Designing a minibinder for a Roadblock/LAMTOR2 domain protein

The target is a Roadblock/LAMTOR2 domain-containing protein. Its binding site combines a largely nonpolar helix face with the exposed edge of a β-sheet.

Target sequence: MLSIPTRKRTAPTQLLQLAKAEAHNILMNTRGVDFVMICSSDGFELGTVSHKNHHNTTKLAAVSSSILAMVTAFLKEIQLTGCNNITLDADNGKAILTAIPAVHYPMVMVTLSNKEVLLGQLLYSLKKASQTIAEADGE

Starting binder, 72 residues: DDDDDDDEIIDILIIVASAFQALLSGGDIDPEKDDDYLILELRVNGYTINIYRESDDGNIYMRVERDDDDDQ

Here is the predicted structure of the unmutated complex.
């Protein structure tokens, strides 16, 4: 008997493998980044790479996807364009929430870094990774 | 069960999420709408959250700082 779960939005294996590879590239090629996670737009972890894994990935996926959705709703309320990227800059480090606007399987890339990261370089790399993943899901 | 692992960035994210939840639930949103950097300032639980929109490309930057002068 096959049962249908209440949420069954899962990306194809090849798309997930690409997203994890892009996350791995950011982790390994960007000094100061110690954690990158791919999650669904509705807040479920799909894959995580890190140098050390001290974070509650379930909580992080849920709160990060919620922030992206709420900021997008707020911008719409004040008649501004949508939100592709949020950089949260705190005294002890940064969290960067990047939308992956894949048409069939929208996702969020969550990146945690120390405060010394070269943010411009990181944001450029995240934008390229997001575009690569979204293009692989098609138009 | 990982409340005490010093994950300050997740705690800050939760504060930001709570601030936006309250803002959207309040019904009266009155942010700065001029096309400058700062589009919103929130004060929640001893933190000040300054929210900037850098350009048309959907980049949002948030600076989160703890308020030090509540005790005066």
């Amino acid at each position: 008997m096959l049962s249908i779960p209440t949420r069954k939005r899962t990306a194809p294996t090849q798309l997930l493998q690409l997203a994890k590879a892009e996350a791995h590239n950011i982790l390994m090629n960007t000094r100061g980044v110690d954690f990158v996670m791919i999650c669904s737009s509705d807040g479920f972890e799909l894959g995580t790479v890190s140098h050390k894994n001290h974070h509650n990935t379930t909580k992080l996926a849920a709160v990060s996807s919620s922030i992206l959705a709420m900021v997008t709703a707020f911008l719409k309320e004040i008649q501004l364009t949508g939100c592709n990227n949020i950089t949260l800059d705190a005294d002890n480090g940064k969290a960067i929430l990047t939308a992956i606007p894949a048409v069939h399987y929208p996702m969020v890339m969550v990146t945690l870094s120390n405060k010394e990261v070269l943010l411009g370089q990181l944001l450029y790399s995240l934008k390229k990774a997001s575009q690569t993943i979204a293009e692989a899901d098609g138009e | 069960d990982d409340d005490d692992d010093d994950d300050e960035i997740i705690d800050i994210l939760i504060i930001v999420a709570s601030a936006f939840q309250a803002l959207l639930s309040g019904g009266d949103i009155d942010p700065e709408k001029d096309d400058d950097y700062l589009i919103l300032e929130l004060r929640v639980n001893g933190y000040t959250i300054n929210i900037y929109r850098e350009s048309d490309d959907g980049n949002i930057y948030m600076r989160v700082e703890r308020d030090d002068d509540d005790d005066q």

The binder's first helix lies along target L60, V63, I67, M70 and F74, while its fourth strand pairs with target N85 to D89. All structures and binding effects here are computed, not measured. Each mutant is built on, and compared with, the baseline: the best design so far. Mutations always refer to the binder.

1. In the binder, helix residues D5 and D6 have no steady contacts, while strand residue V64 touches target L88 and pairs with target D89. How would you characterise the predicted effect of D5L/D6Y/V64I? Result: Favourable; binding improves, and this becomes the baseline. L5 meets target N92, Y6 nestles among target F35, H54, L60 and L112 and hydrogen-bonds to the H55 backbone, and I64 keeps valine's contacts. The added burial may help, but no single mutation can be credited.

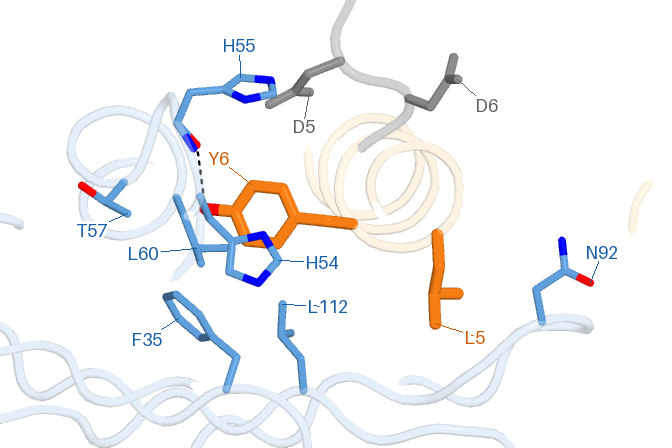
D5L and D6Y near target F35, H54, L60 and N92, with the old binder overlaid on the new pose, old side chains gray, new ones orange and target residues blue. In every panel, a dashed line is a polar contact in that particular model; the description keeps to bonds found in a majority of the models.

2. Binder Y6 occupies that patch, E8 hydrogen-bonds to target N92, and strand residue M62 covers target I86 and L88. Would Y6T/E8H/M62T be a predicted upgrade? Result: No, a large downgrade. The mutant cannot be placed reliably, so its contacts are unknown. Two small threonines may bury too little surface.

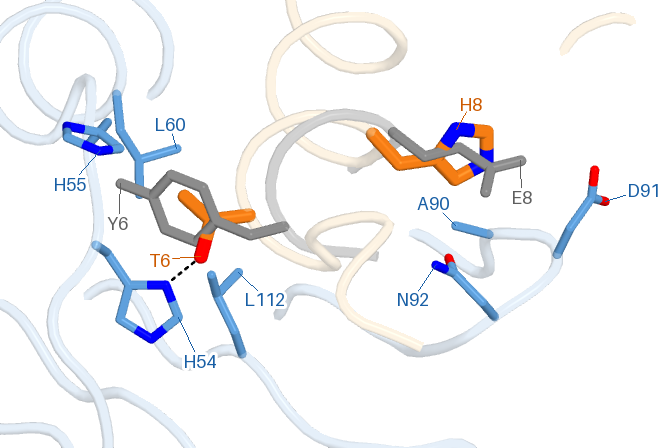
Y6T and E8H with target H54, L60, N92 and L112.

3. Binder loop residue I29 and strand residue L40 both touch target F74, and Y6 sits by target F35. Would swapping the baseline for Y6W/I29Y/L40M improve modelled binding? Result: No, a setback. All three keep their partners, but binder I10 loses target L60 and binder L13 loses target V63. The bulkier tryptophan may nudge the helix away.

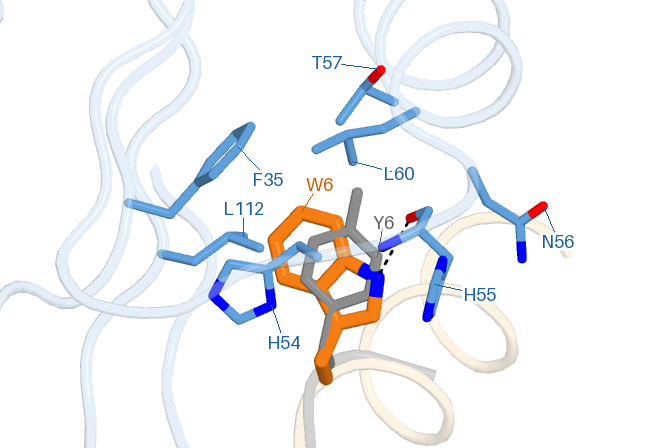
Y6W among target F35, H54, H55 and L60.

4. Binder Y61, on the pairing strand, lies over target T87 and hydrogen-bonds to target D89; E8 bonds to target N92, and I29 touches target F74. What is the expected effect of E8D/I29R/Y61M? Result: Very unfavourable; binding suffers badly. D8 keeps its bond and R29 adds a salt bridge to target E77, but M61 retains only target T87. Losing tyrosine's ring and hydroxyl beside target D89 is a plausible cost.

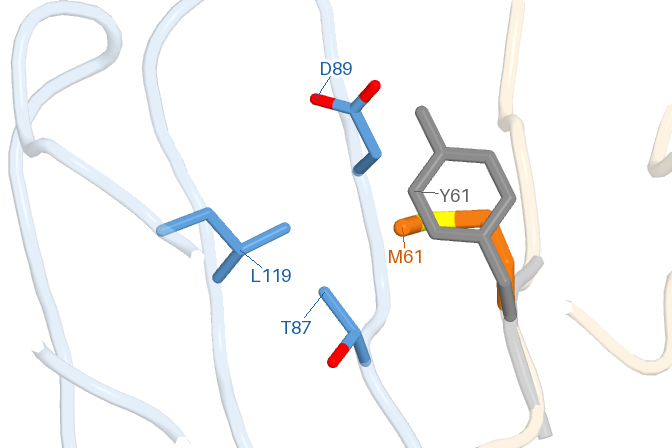
Y61M beside target T87 and D89.

5. Binder L5 touches target N92, I29 touches target F74, and loop residue D57 makes a backbone hydrogen bond to target N84. Suppose we try L5I/I29M/D57M: is an upgrade predicted? Result: No, a steep downgrade. I5 and M29 keep their partners, while M57 only grazes target N84. These modest contact changes do not explain so large a drop.

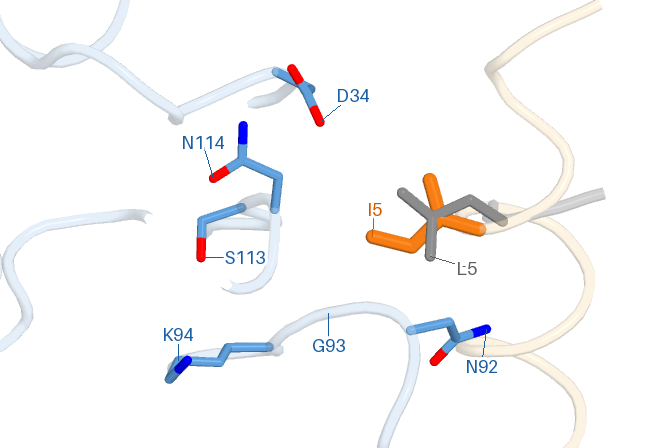
L5I near target N92, G93 and K94.

6. Binder helix residue I10 touches target L60, strand residue R53 touches target L80, and Y61 spans target T87 and D89. Would I10M/R53M/Y61S improve on the baseline's computed binding? Result: No, a setback. M10 adds target N56 and M53 keeps target L80, but S61 only skims target T87. Serine has a hydroxyl, yet is probably too short to stand in for tyrosine.

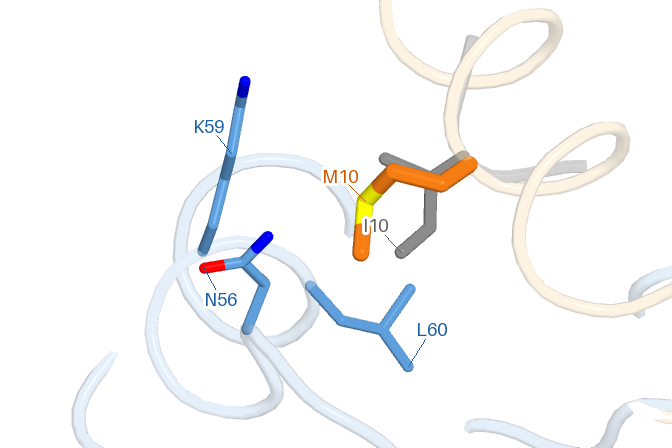
I10M with target N56, K59 and L60.

7. Binder D2 touches target K52, helix residue V16 sits against target I67 and L88, and loop residue G58 pairs its backbone with target N84 and N85. How should we characterise the predicted effect of D2F/V16T/G58T? Result: Strongly unfavourable, with no dependable complex. Threonine may be too polar at 16, or unable to adopt glycine's backbone shape at the entrance to the pairing strand.

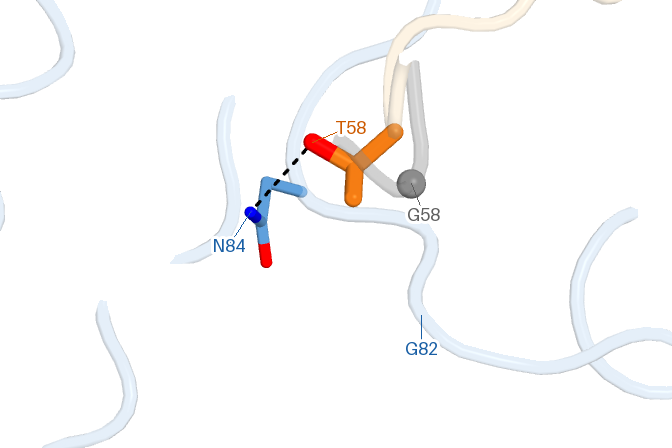
G58T beside target G82 and N84.

8. Binder L5 and E8 both meet target N92, and Y61 bonds to target D89. If someone swapped in L5P/E8L/Y61T, would predicted binding get an upgrade? Result: No, a major downgrade, and the binder's placement becomes uncertain. Proline may disturb the helix, and position 61 again lacks its tyrosine.

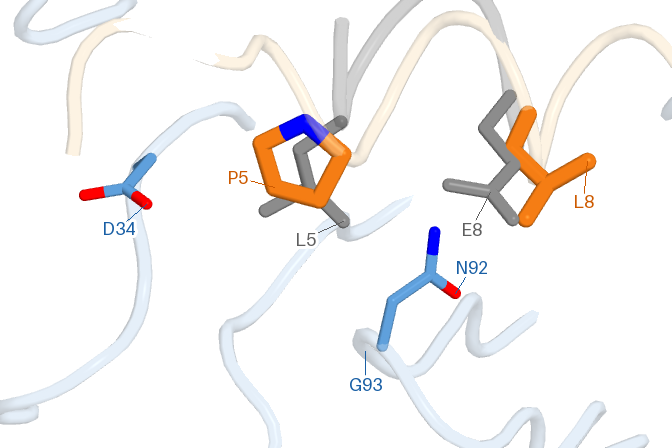
L5P and E8L near target D34, N92 and G93.

9. Binder loop residue P31 touches target I78, L40 touches target F74, and I60, on the pairing strand, meets target L75 and I86. Would P31L/L40G/I60M improve modelled binding? Result: No, a setback. M60 additionally reaches target V71 and C83, but L31 and G40 make no lasting contact. Uncovering nonpolar surface may outweigh that gain, and glycine may also loosen the binder's sheet.

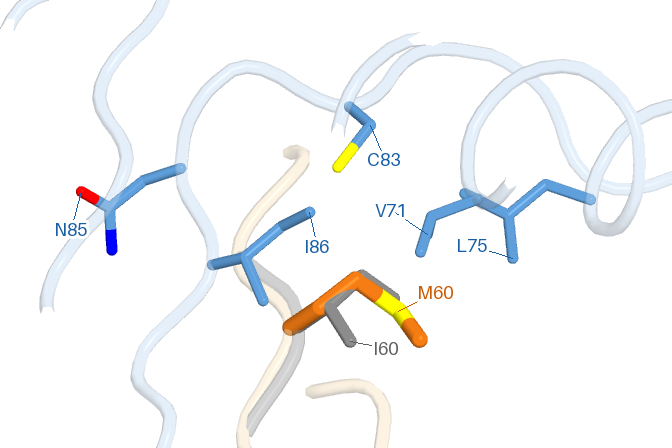
I60M among target V71, L75, C83 and I86.

10. Binder helix residue L13 touches target V63, I67 and L88, while P31 meets target I78 and I60 meets target L75 and I86. What is the predicted effect of L13M/P31V/I60V? Result: Favourable; binding improves, and this becomes the baseline. M13 lies along target L60, V63, S64 and I67. V31 makes only light contact, and V60 keeps its strand pairing and target I86. Binder K33 and L38 now engage target I78, and binder R53 reaches target L75. Flexible methionine and a smaller residue at 60 may let the surfaces settle together, though their shares are unresolved.

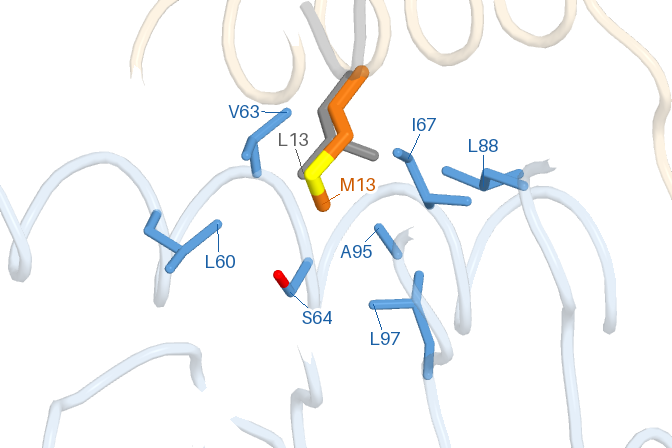
L13M with target L60, V63, S64 and I67.

11. Binder Y6 sits by target F35 and L112; R53 covers target L75 and L80 and bonds to the T81 and G82 backbone; R63, on the pairing strand, forms salt bridges with target D89 and D91. Is Y6D/R53Y/R63K an expected upgrade? Result: No, more of a wash. Y53 reproduces arginine's contacts, K63 keeps the bridge to target D89, and D6 holds only target H54, with a hydrogen bond. Despite its many contacts, Y6 appears dispensable in this combination.

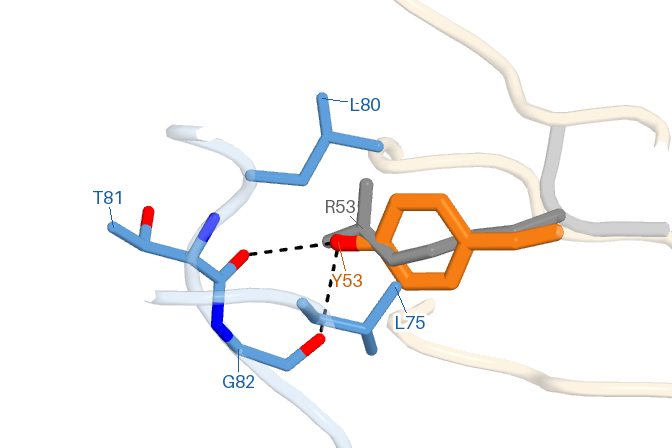
R53Y with target L75, L80, T81 and G82.

12. Binder L40 touches target F74, R53 covers target L75 and L80, and R63 bridges target D89 and D91. Would swapping the baseline for L40R/R53Y/R63K improve predicted binding? Result: No, a lateral change. Y53 and K63 behave as before, and R40 still touches target F74, probably using its hydrocarbon stem in place of leucine.

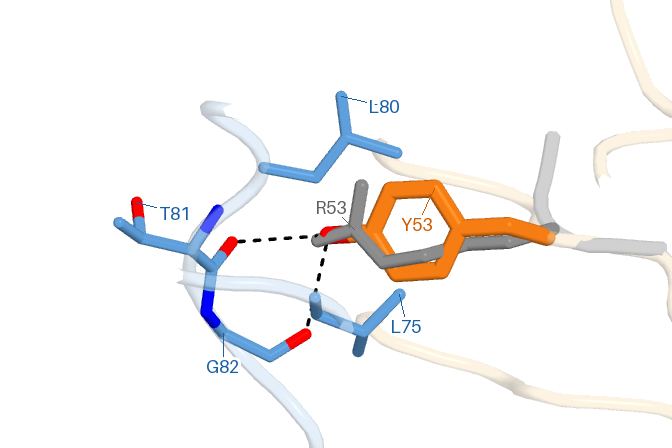
R53Y beside target L75 and L80.

13. Binder M13 lies along target L60 to I67, helix residue A17 brushes target V63, I67 and M70, and R53 covers target L75 and L80. How would you describe the computed effect of M13K/A17F/R53K? Result: Very unfavourable; binding suffers badly, and the binder shifts. K13 touches only target V63 and S66, F17 meets target M70, and K53 loses target L80 and G82. A charge at 13 probably resists burial, and the ring at 17 may crowd the helices.

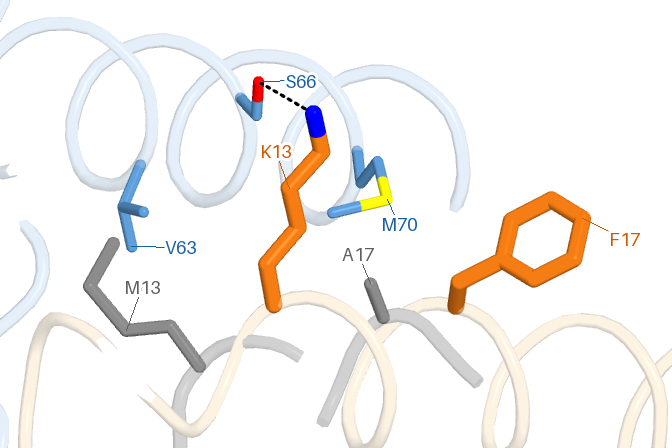
M13K and A17F near target V63, S66 and M70, with the old binder overlaid on the new pose.

14. These binder residues make only glancing contacts: D3 with target N53 and H54, I14 with target K59 and V63, and D57 with target N84. Suppose we introduce D3S/I14L/D57H: is that a predicted upgrade? Result: No, a wash. L14 sits more firmly against its partners, S3 has no steady contact, and H57 still just skims target N84. These positions are probably peripheral enough to absorb such changes.

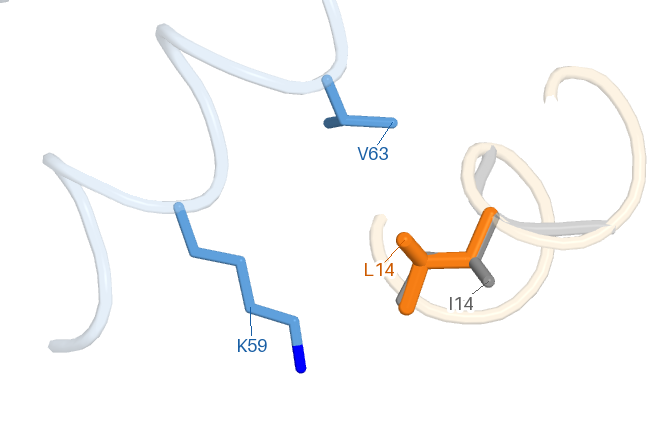
I14L beside target K59 and V63.

15. Binder E8 bonds to target N92, A17 brushes the target helix, and strand residue N59 grazes target N85. Would E8F/A17E/N59H improve the baseline's modelled binding? Result: No, a lateral change. F8 rests against target A90 and N92, E17 hydrogen-bonds to target S66, and H59 to target T87. However, binder V60 and M62 both lose target I86, so gains and losses may cancel.

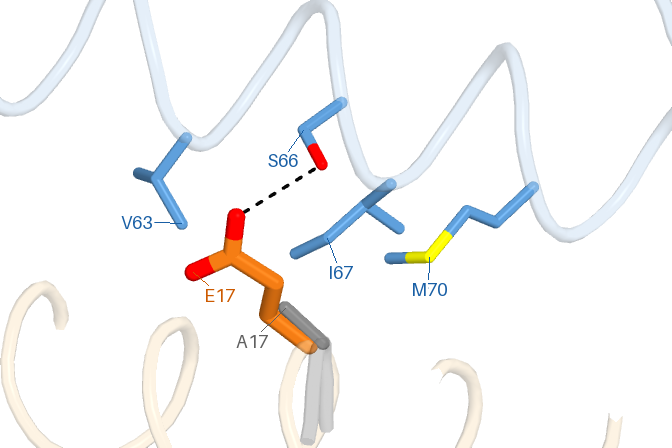
A17E with target V63, S66, I67 and M70.

16. Binder D2 touches target K52, M13 lies along the target helix, and strand residue K33 touches target L80 and bonds to the I78 backbone. What effect is predicted for D2T/M13Q/K33Y? Result: Strongly unfavourable, with no trustworthy placement. Glutamine resembles methionine in size but is polar, which may suit this greasy surface as poorly as lysine. The other mutations could also contribute.

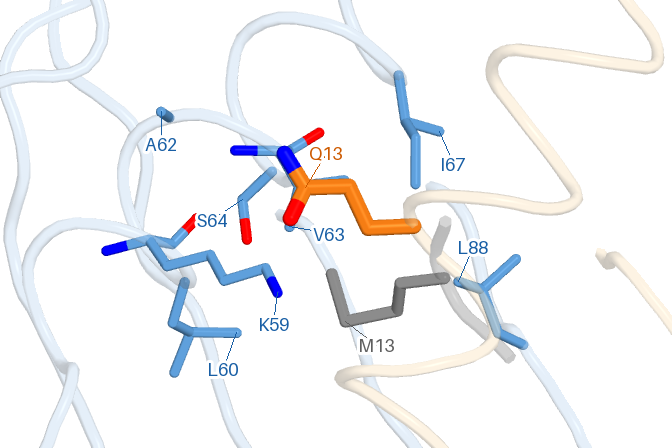
M13Q near target L60, V63 and I67, with the mutant overlaid on the baseline's pose.

17. On the binder helix, I9 touches target G93, I14 grazes target K59, and L24 sits against target M70, A73 and F74. Would I9V/I14K/L24Y be an expected upgrade? Result: No, a downgrade. V9 moves to target L112, K14 brings positive charge close to target K59, and Y24 makes only faint contacts. Repulsion and looser packing are both plausible causes.

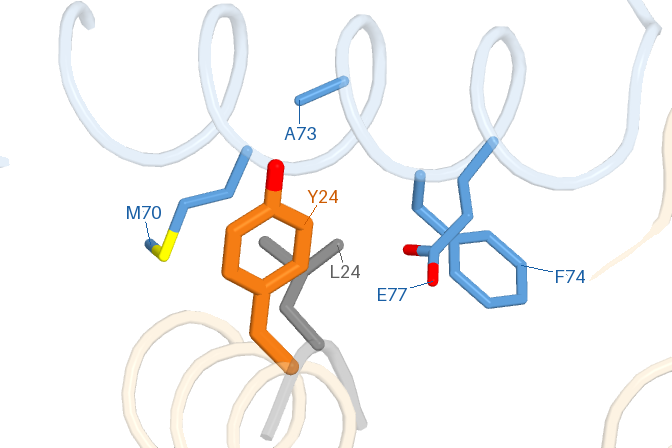
L24Y near target M70, A73, F74 and E77.

18. Binder D3 grazes target N53 and H54, R53 covers target L75 and L80, and R63 bridges target D89 and D91. Would swapping in D3S/R53Y/R63K improve predicted binding? Result: No, another lateral change. S3 makes no lasting contact, Y53 preserves arginine's contacts, and K63 keeps target D89 but not D91. That second salt bridge seems to add little here.

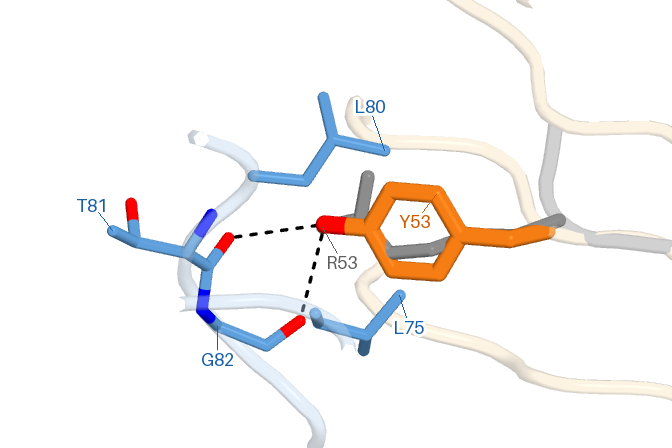
R53Y alongside target L75, L80 and the T81–G82 loop.

The best design is mutant 10, which carries D5L/D6Y/L13M/P31V/I60V/V64I. It is predicted to bind far better than the start, and its interface is modelled with confidence.

Final sequence: DDDDLYDEIIDIMIIVASAFQALLSGGDIDVEKDDDYLILELRVNGYTINIYRESDDGNVYMRIERDDDDDQ

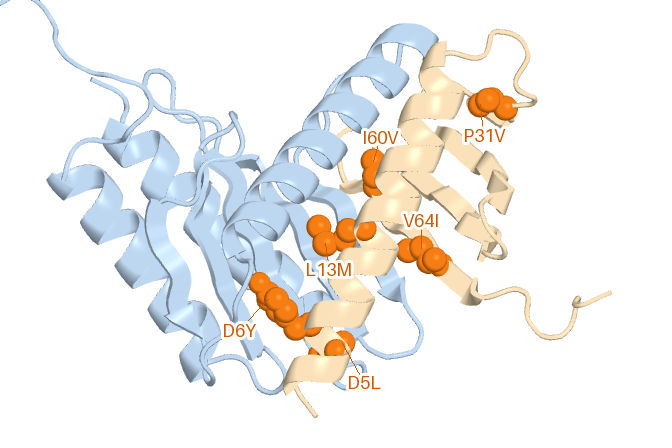
The final complex, target pale blue and binder pale orange, with side chains that differ from the start as orange spheres.

What does this target want? Since mutations came in groups, preferences at single positions remain inferences. The predictions favor a nonpolar helix face against target L60 to F74: methionine at binder position 13, supported by V16, F20, L23 and L24. They also favor a strand, entered through binder G58, that pairs with target N85 to D89. Along it, binder V60, M62 and I64 cover target I86 and L88, Y61 bonds to target D89, and arginine or lysine at 63 supplies a salt bridge. Binder position 53 accepts arginine or tyrosine, both able to cover target L75 and L80 while bonding to the nearby backbone. Positions 3, 6, 8 and 40 tolerate some substitutions.

The predictions argue against polar or charged residues at binder positions 13 and 16, replacing Y61 or G58, proline at 5, glycine at 40, tyrosine at 24, and positive charge beside target K59. Every mutant that replaces binder I29 also fares worse, although its contacts do not show why.